The target is a PE domain-containing protein from Pseudonocardia.

Target sequence: MVSSRTATTPDDVVADLPPQQWNSDTAVSYEAAQEAINEVLACYVALLEREGTKPAPHRERIEDLRARIADCAHQQRVLSPKYSGELATVRGSYSRRLAELRDELG

Starting binder sequence: GVRIDVKVEEKGDSKVSVFVVLDEDEGVTTVIIVINFRGRVKIFMFNRPAAPNVDVEIRVEEEEDGVSATVIVTDLDTGEVLLDVTVTHN

Predicted starting complex, target first:
Amino acid sequence: MVSSRTATTPDDVVADLPPQQWNSDTAVSYEAAQEAINEVLACYVALLEREGTKPAPHRERIEDLRARIADCAHQQRVLSPKYSGELATVRGSYSRRLAELRDELG
Amino acid sequence: GVRIDVKVEEKGDSKVSVFVVLDEDEGVTTVIIVINFRGRVKIFMFNRPAAPNVDVEIRVEEEEDGVSATVIVTDLDTGEVLLDVTVTHN
């Protein structure tokens, strides 16, 4: 749940387009792509936390993980429900990344 | 380029991490709030016009079955409050 005292922008939440502008397949594809990005983002955060708890955290690893988190945020911001081919591509690439990250997290 | 700053606040079984991602090329500052409550993670994201010099305040309130985080991001160059939200995770 989100309660805000500042003005919100259209970019503060997942894009919400009128249902009549979307067929059900496109809406499901957009939601699935956003969820894949969210899951990858959560994995990068978990890896960052694991690295930060080490006695001698590797600084370059931390900076790389932070950059990956920024990449996820950018992708979520620019993802558009209007381009179904892009939705499928993003979902596919993030799903593969998710599998790799889950394996690394063990 | 992109610059990322992180601030962390812990209370009880909760860890709240706030990432402030400045993307100068896109002109956007993104605030990512990550709540880890007893190993369960929830993520909230907010976009604002780019602000290269900000202050981040985090207040964590833990309850029996949940946690709330209040995050205030202030533009130090203008004094404007860019974000003042309370987010909740069960």

Every structure and effect described here comes from a computed prediction of the interface, not from measurement.

## Mutant 1: I4V

I4, on the binder's first strand, rests against target R66, and I4V shortens it by one carbon. The mutant comes out far ahead in the prediction and becomes the parent sequence, the design on which further swaps are made and judged. V4 still meets R66, while binder I32 loses its contact with target A73. The smaller side chain may let the strand settle more comfortably, but the contacts do not explain so large a gain.

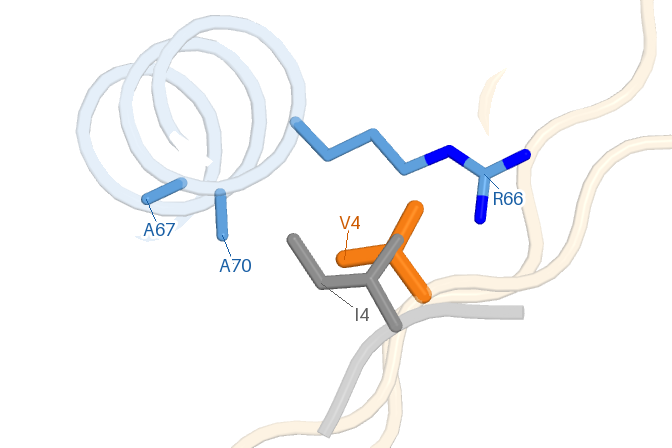
I4V beside target R66, A67 and A70, with the old side chain in gray, the new one in orange and target residues in blue. Here and below, any dashes link polar atoms that lie close in one sampled model; only those that persist from model to model count as bonds in the text.

## Mutant 2: K15Y

On the binder's second strand, K15 lies along target E49 and forms a salt bridge with it. K15Y is predicted to be harmful, so lysine stays. The tyrosine finds no steady partner on the target, and the loss of the charge pair is the likely cost.

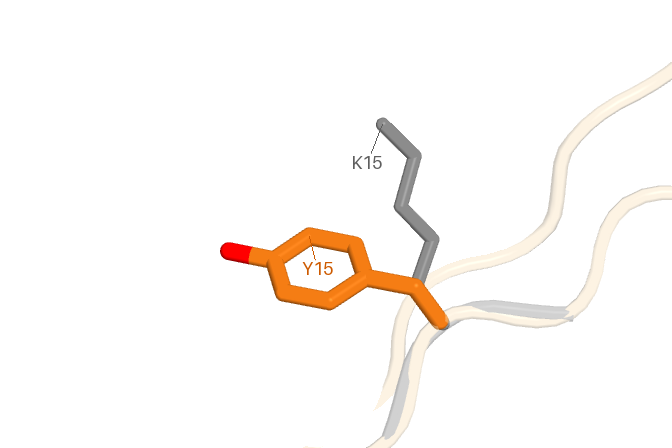
K15Y, with the old binder laid onto the new pose and no target residue near enough to draw.

## Mutant 3: K15H and F19Y

K15H again replaces the partner of target E49, while F19Y adds a hydroxyl to a second-strand ring that sits against target V45, L48 and I69. The pair comes out behind in the prediction and is dropped. H15 makes a hydrogen bond to E49 in place of the salt bridge, and Y19 keeps the ring's neighbours. Either the missing charge or a polar group on a nonpolar patch could be responsible.

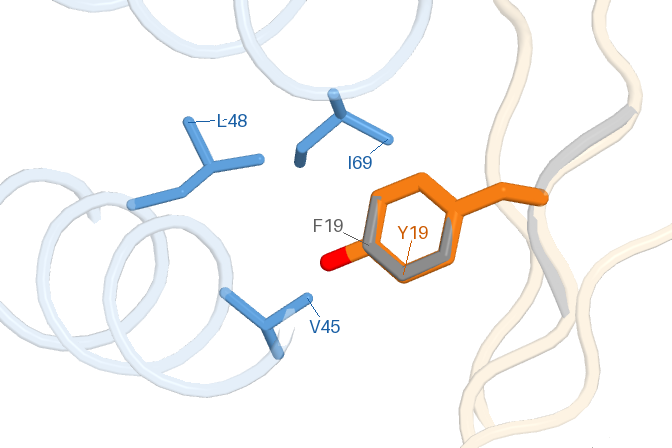
F19Y among target V45, L48 and I69, with the old binder laid onto the new pose.

## Mutant 4: M45R

M45R puts a charge on the binder's fourth strand, where methionine touches target A73 and Q76. In the prediction this mutant falls behind the parent sequence, which keeps M45. The arginine lies against Q76 and hydrogen bonds to it, but no longer touches A73. The new bond probably does not repay the cost of partly shielding a charged group from water.

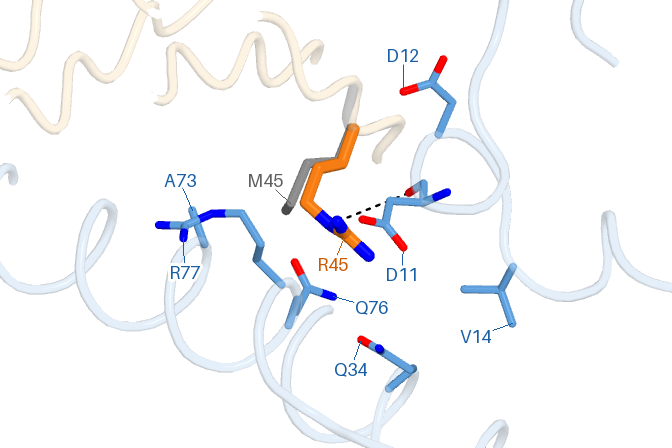
M45R near target A73, Q76 and R77, with the old binder superimposed on the new pose.

## Mutant 5: I43R and M45V

Two fourth-strand residues change together: I43R removes an isoleucine that contacts target L41 and A42, and M45V shortens the side chain beside target A73 and Q76. The combination is predicted to be very harmful and is discarded. The binder can no longer be placed reliably, so no new contacts can be read. A charge facing nonpolar residues and a shorter reach next to it may both contribute.

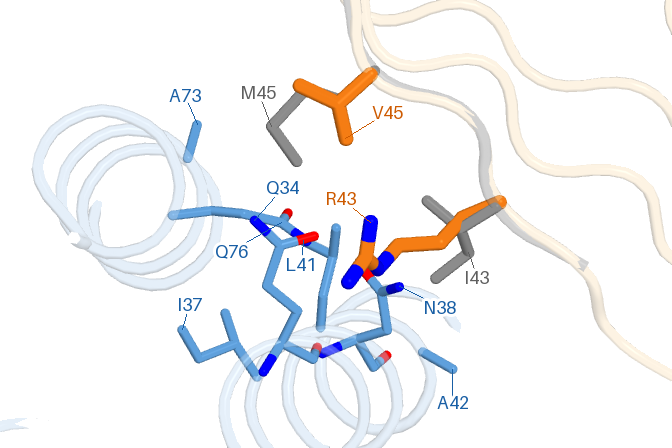
I43R and M45V laid onto the earlier pose, near target L41, A42, A73 and Q76.

## Mutant 6: T30S and I43T

T30S trims a third-strand threonine that hydrogen bonds to target R77, and I43T puts a small polar residue where isoleucine meets target L41 and A42. Together they are predicted to be harmless, though no improvement, and neither is kept. S30 preserves the bond to R77, T43 bonds to target N38, and binder V41 and D84 pick up contacts with target A42 and S4, respectively. These additions may offset the lost isoleucine packing.

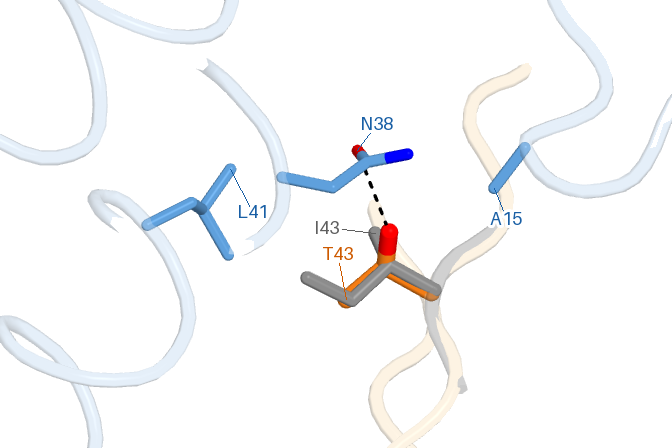
I43T with target A15, N38 and L41, the old binder laid onto the new pose.

## Mutant 7: F19L and N36R

F19L exchanges the ring on target V45, L48 and I69 for a smaller aliphatic group, and N36R lengthens a third-strand residue that has no steady target partner. This mutant comes out ahead in the prediction, and both swaps enter the parent sequence.

L19 retains V45 and I69, while R36 reaches the backbone of target A42 with a hydrogen bond. Elsewhere, binder V2, S17 and T30 gain contacts with target A70, E49 and A73, respectively, and binder K15 stops lying against E49. The gain could reflect arginine's reach, an easier fit for leucine, or both.

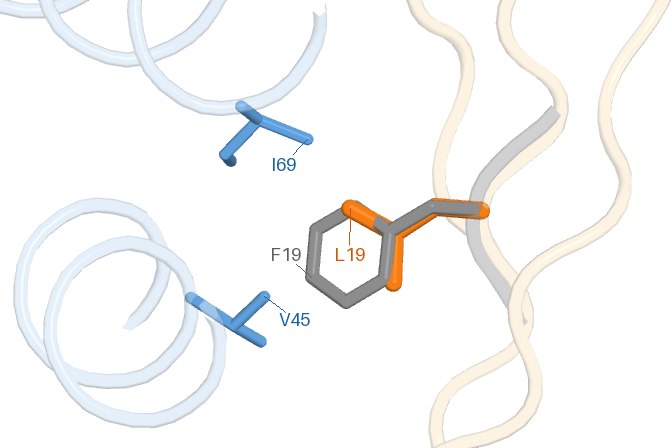
F19L against target V45 and I69, with the old binder overlaid on the new pose.

## Mutant 8: V34A

V34, on the binder's third strand, only grazes target V45, and V34A reduces it to a methyl group. The prediction puts the mutant far behind, and valine is retained. A34 still grazes V45, but binder V2 leaves target A70, and binder E26 loses its bonds to target H74 and R77 as binder D23 pairs with R77. The local contact explains little; valine may instead support the sheet, as beta-branched residues often do.

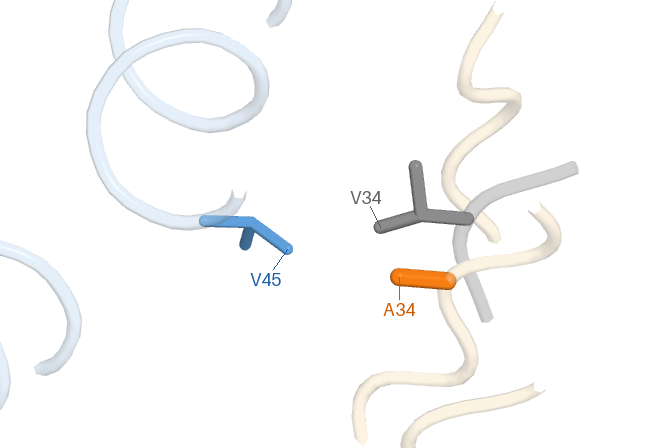
V34A next to target V45.

## Mutant 9: V6M

V6M lengthens a first-strand side chain that scarcely reaches target L48 and E49. The swap is predicted to be helpful and is carried forward. M6 settles against both residues, and binder K15 again lies along E49, although binder V2 loses its contact with target A70. The long, flexible methionine seems to span a gap that valine leaves open.

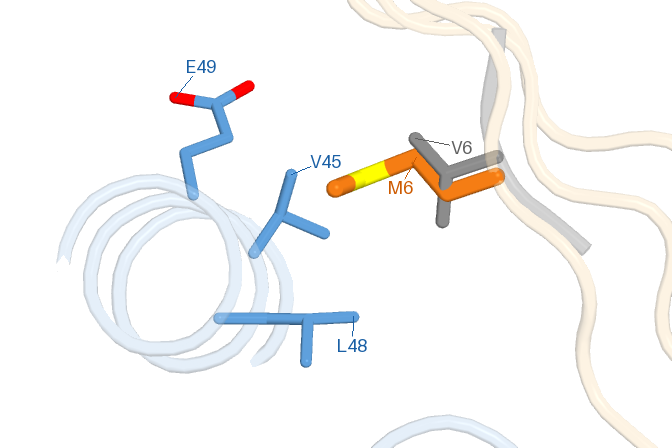
V6M facing target V45, L48 and E49.

## Mutant 10: V4F

Binder V4 now both leans on target R66 and makes a backbone hydrogen bond with it. Enlarging it with V4F is predicted to be harmful, and the parent sequence stands. The ring touches target L48, R66 and I69, but the backbone bond disappears, as does the packing of binder K15 against target E49. Since valine also outperforms isoleucine, extra bulk here probably holds the strand away from its preferred position.

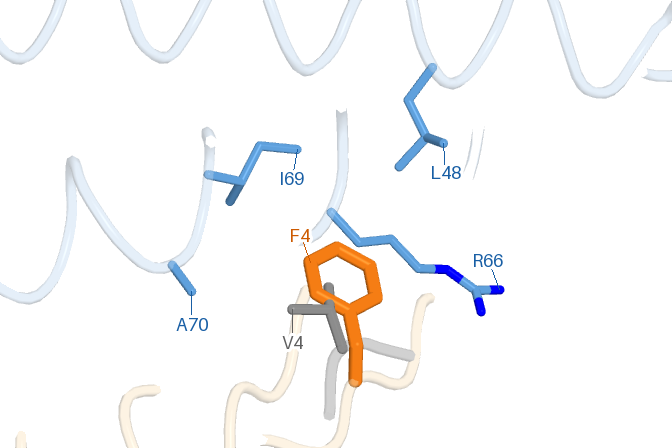
V4F among target L48, R66, I69 and A70.

## Mutant 11: E26S

From a binder loop, E26 forms a hydrogen bond with target H74 and a salt bridge with target R77. E26S comes out about level in the prediction and is not adopted. Serine only brushes R77, but binder D23 takes up a salt bridge to it, and binder V2 returns to target A70. A nearby acid can apparently stand in for the glutamate.

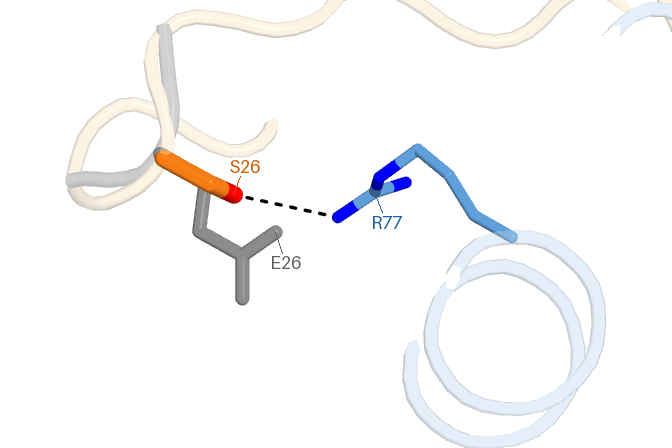
E26S near target R77, with the old binder laid onto the new pose.

## Mutant 12: D23W and M45Y

D23W replaces a second-strand aspartate at the fringe of target R77, and M45Y replaces the methionine resting on target Q76. The mutant comes out far behind in the prediction, and both swaps are left out. No dependable arrangement of the complex emerges. Two large aromatic groups may crowd this side of the interface, though their effects cannot be separated.

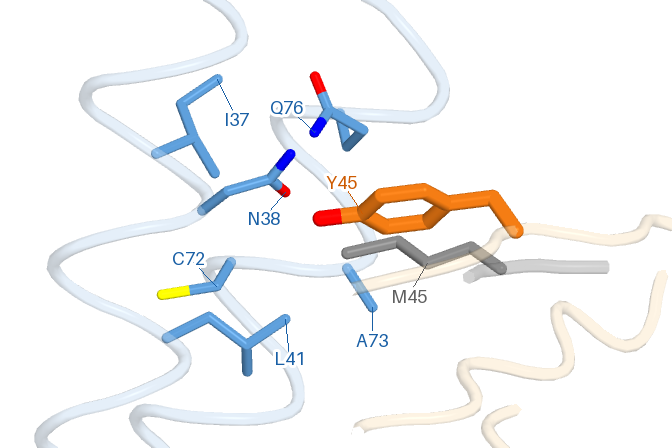
M45Y laid onto the earlier pose, near target L41, C72, A73 and Q76.

## Mutant 13: L19K and R36Q

L19K places a charge where leucine meets target V45 and I69. R36Q removes an arginine that bonds to the backbone of target A42 and now also pairs with target E49. The two swaps are predicted to be very harmful and are rejected. The binder's position becomes too uncertain to assign contacts. Burying lysine on a nonpolar patch is a plausible cause, and so is losing the arginine's bonds.

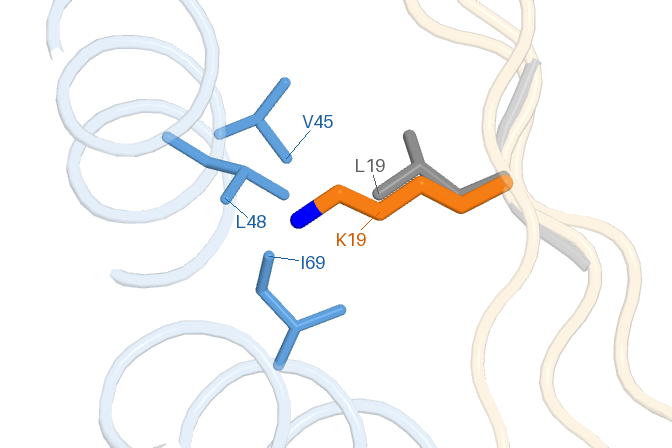
L19K placed on the earlier pose, beside target V45, L48 and I69.

## Mutant 14: M6Y and E26Q

M6Y puts a ring where methionine covers target L48 and E49, while E26Q neutralizes the loop residue bonded to target H74 and R77. This pair trails the parent sequence in the prediction and is set aside. Y6 touches and hydrogen bonds to E49 but misses L48, Q26 only skims its former partners, and binder K15 no longer lies against E49. Because E26S is tolerated, suspicion falls more on the tyrosine, although it is not tested alone.

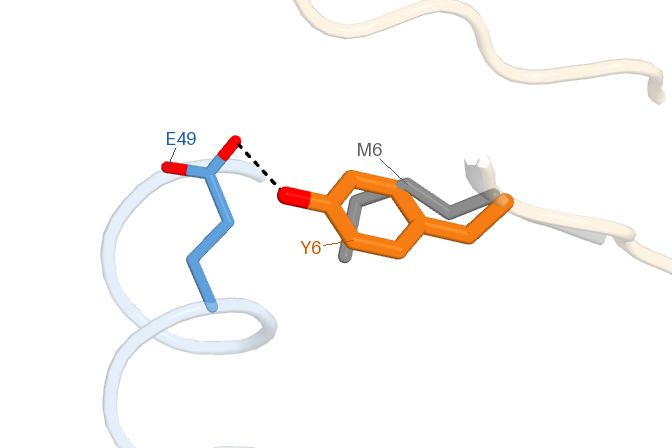
M6Y beside target E49, with the old binder superimposed on the new pose.

## Mutant 15: V41T

V41, on the binder's fourth strand, makes only glancing contact with target A42. V41T is predicted to be harmless but brings no gain, so valine stays. Threonine touches A42 just as lightly. Its similar branched shape and the marginal contact probably leave room for a hydroxyl.

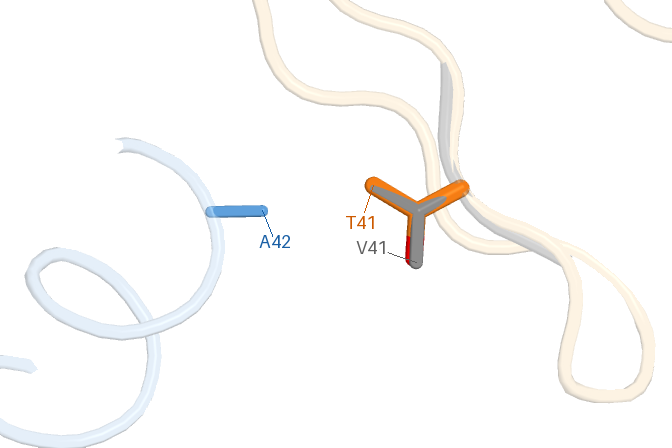
V41T near target A42, with the old binder laid onto the new pose.

## Mutant 16: S17F

S17F replaces a second-strand serine that hydrogen bonds to target E49. The prediction leaves the mutant roughly even with the parent sequence, which is unchanged. F17 lies across target V45 and E49, but binder M6 loses E49, binder V34 loses V45, and binder R36 gives up its bond to target A42. The ring appears to gain its contacts at its neighbours' expense.

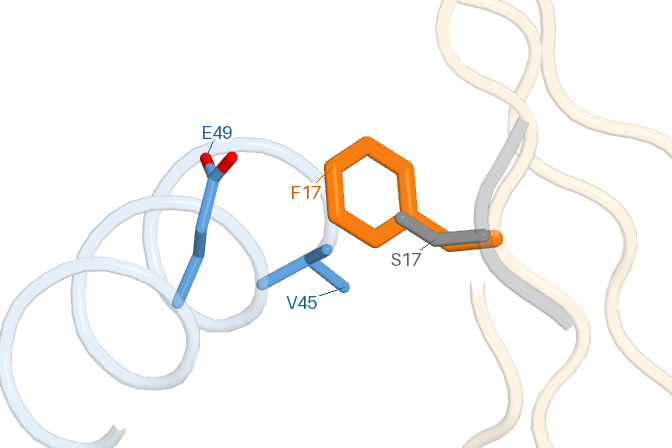
S17F against target V45 and E49.

## Mutant 17: V2F

Near the start of the first strand, binder V2 lies just within reach of target A70. V2F makes little difference to the prediction and is not carried forward. The ring spreads over target R66, A67 and A70, and binder D23 pairs with target R77. There seems to be room for bulk here, but the contacts do not show why it brings no benefit.

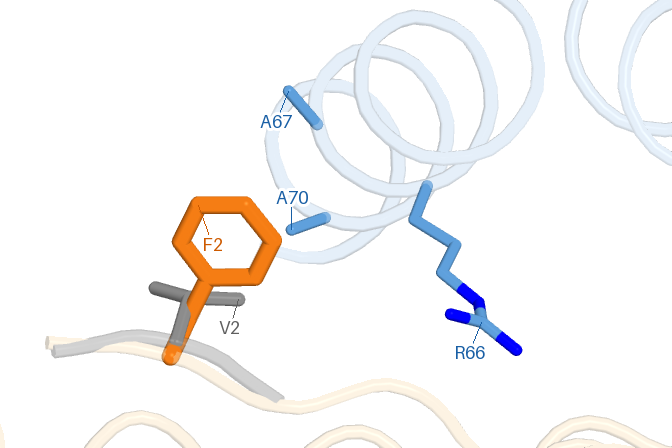
V2F with target R66, A67 and A70, the old binder overlaid on the new pose.

## Mutant 18: L19V

L19V shortens the binder leucine that sits on target V45 and I69. The swap is predicted to be harmless, and with no advantage to it, leucine remains. V19 keeps V45 and lets go of I69, while binder D23 and V85 gain contacts with target R77 and V2, respectively. Nonpolar character may matter more at this position than exact length.

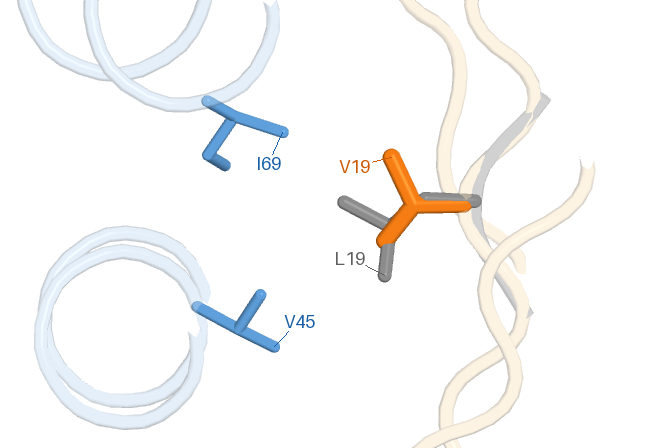
L19V beside target V45 and I69, with the old binder laid onto the new pose.

## Mutant 19: I43F

Binder I43 fits against target N38, L41 and A42, and I43F makes it aromatic. The mutant comes out behind in the prediction, so isoleucine is kept. F43 holds on to L41 alone, which suggests that a large, flat ring follows this surface less well than a compact branched side chain.

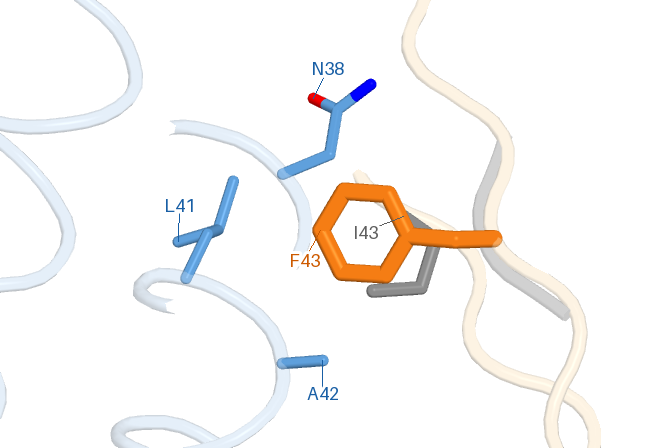
I43F near target N38, L41 and A42, with the old binder laid onto the new pose.

## What the target asks of a binder

The best design overall carries I4V, V6M, F19L and N36R. It comes out far ahead of the start in the prediction, with a confidently modelled interface.

Final binder sequence: GVRVDMKVEEKGDSKVSVLVVLDEDEGVTTVIIVIRFRGRVKIFMFNRPAAPNVDVEIRVEEEEDGVSATVIVTDLDTGEVLLDVTVTHN

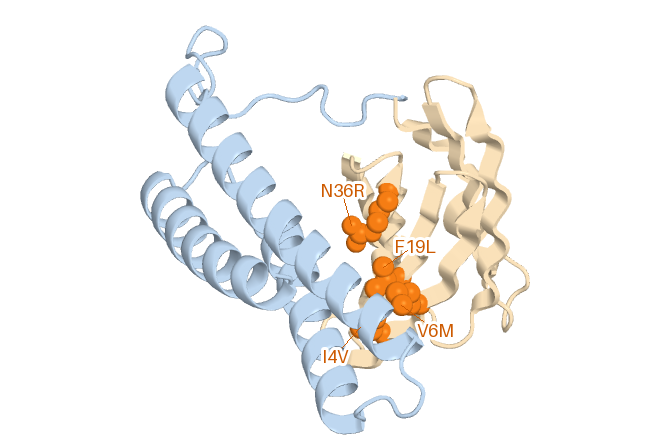
The whole final complex, with the target in pale blue, the binder in pale orange and the side chains that differ from the start as orange spheres.

The predictions favor a sheet that lays mostly aliphatic side chains across the target's helices, each sized to its site. Binder position 4 does best with a small valine against target R66, whereas position 6 benefits from methionine's reach toward target L48 and E49. Position 19 accepts leucine or valine on target V45, and position 34 strongly prefers valine to alanine despite its modest contact. On the fourth strand, compact I43 suits target N38, L41 and A42, and flexible, uncharged M45 suits target Q76.

Around these residues, the favored design offers polar partners. Binder K15, S17 and R36 converge on target E49, with the clearest evidence for a positive charge at position 15; R36 is only ever changed together with position 19. Binder E26, V28, T30 and N47 surround target R77, although the glutamate is dispensable.

The predictions argue against aromatic rings at binder positions 4, 15 and 43, arginine at 45 and alanine at 34. Paired swaps also cast doubt on tyrosine at 6, 19 or 45 and on positive charges at 19 or 43. Rings are tolerated at positions 2 and 17, but their added contacts bring no predicted gain, so bulk is best added only where it fills a gap without displacing a neighbour.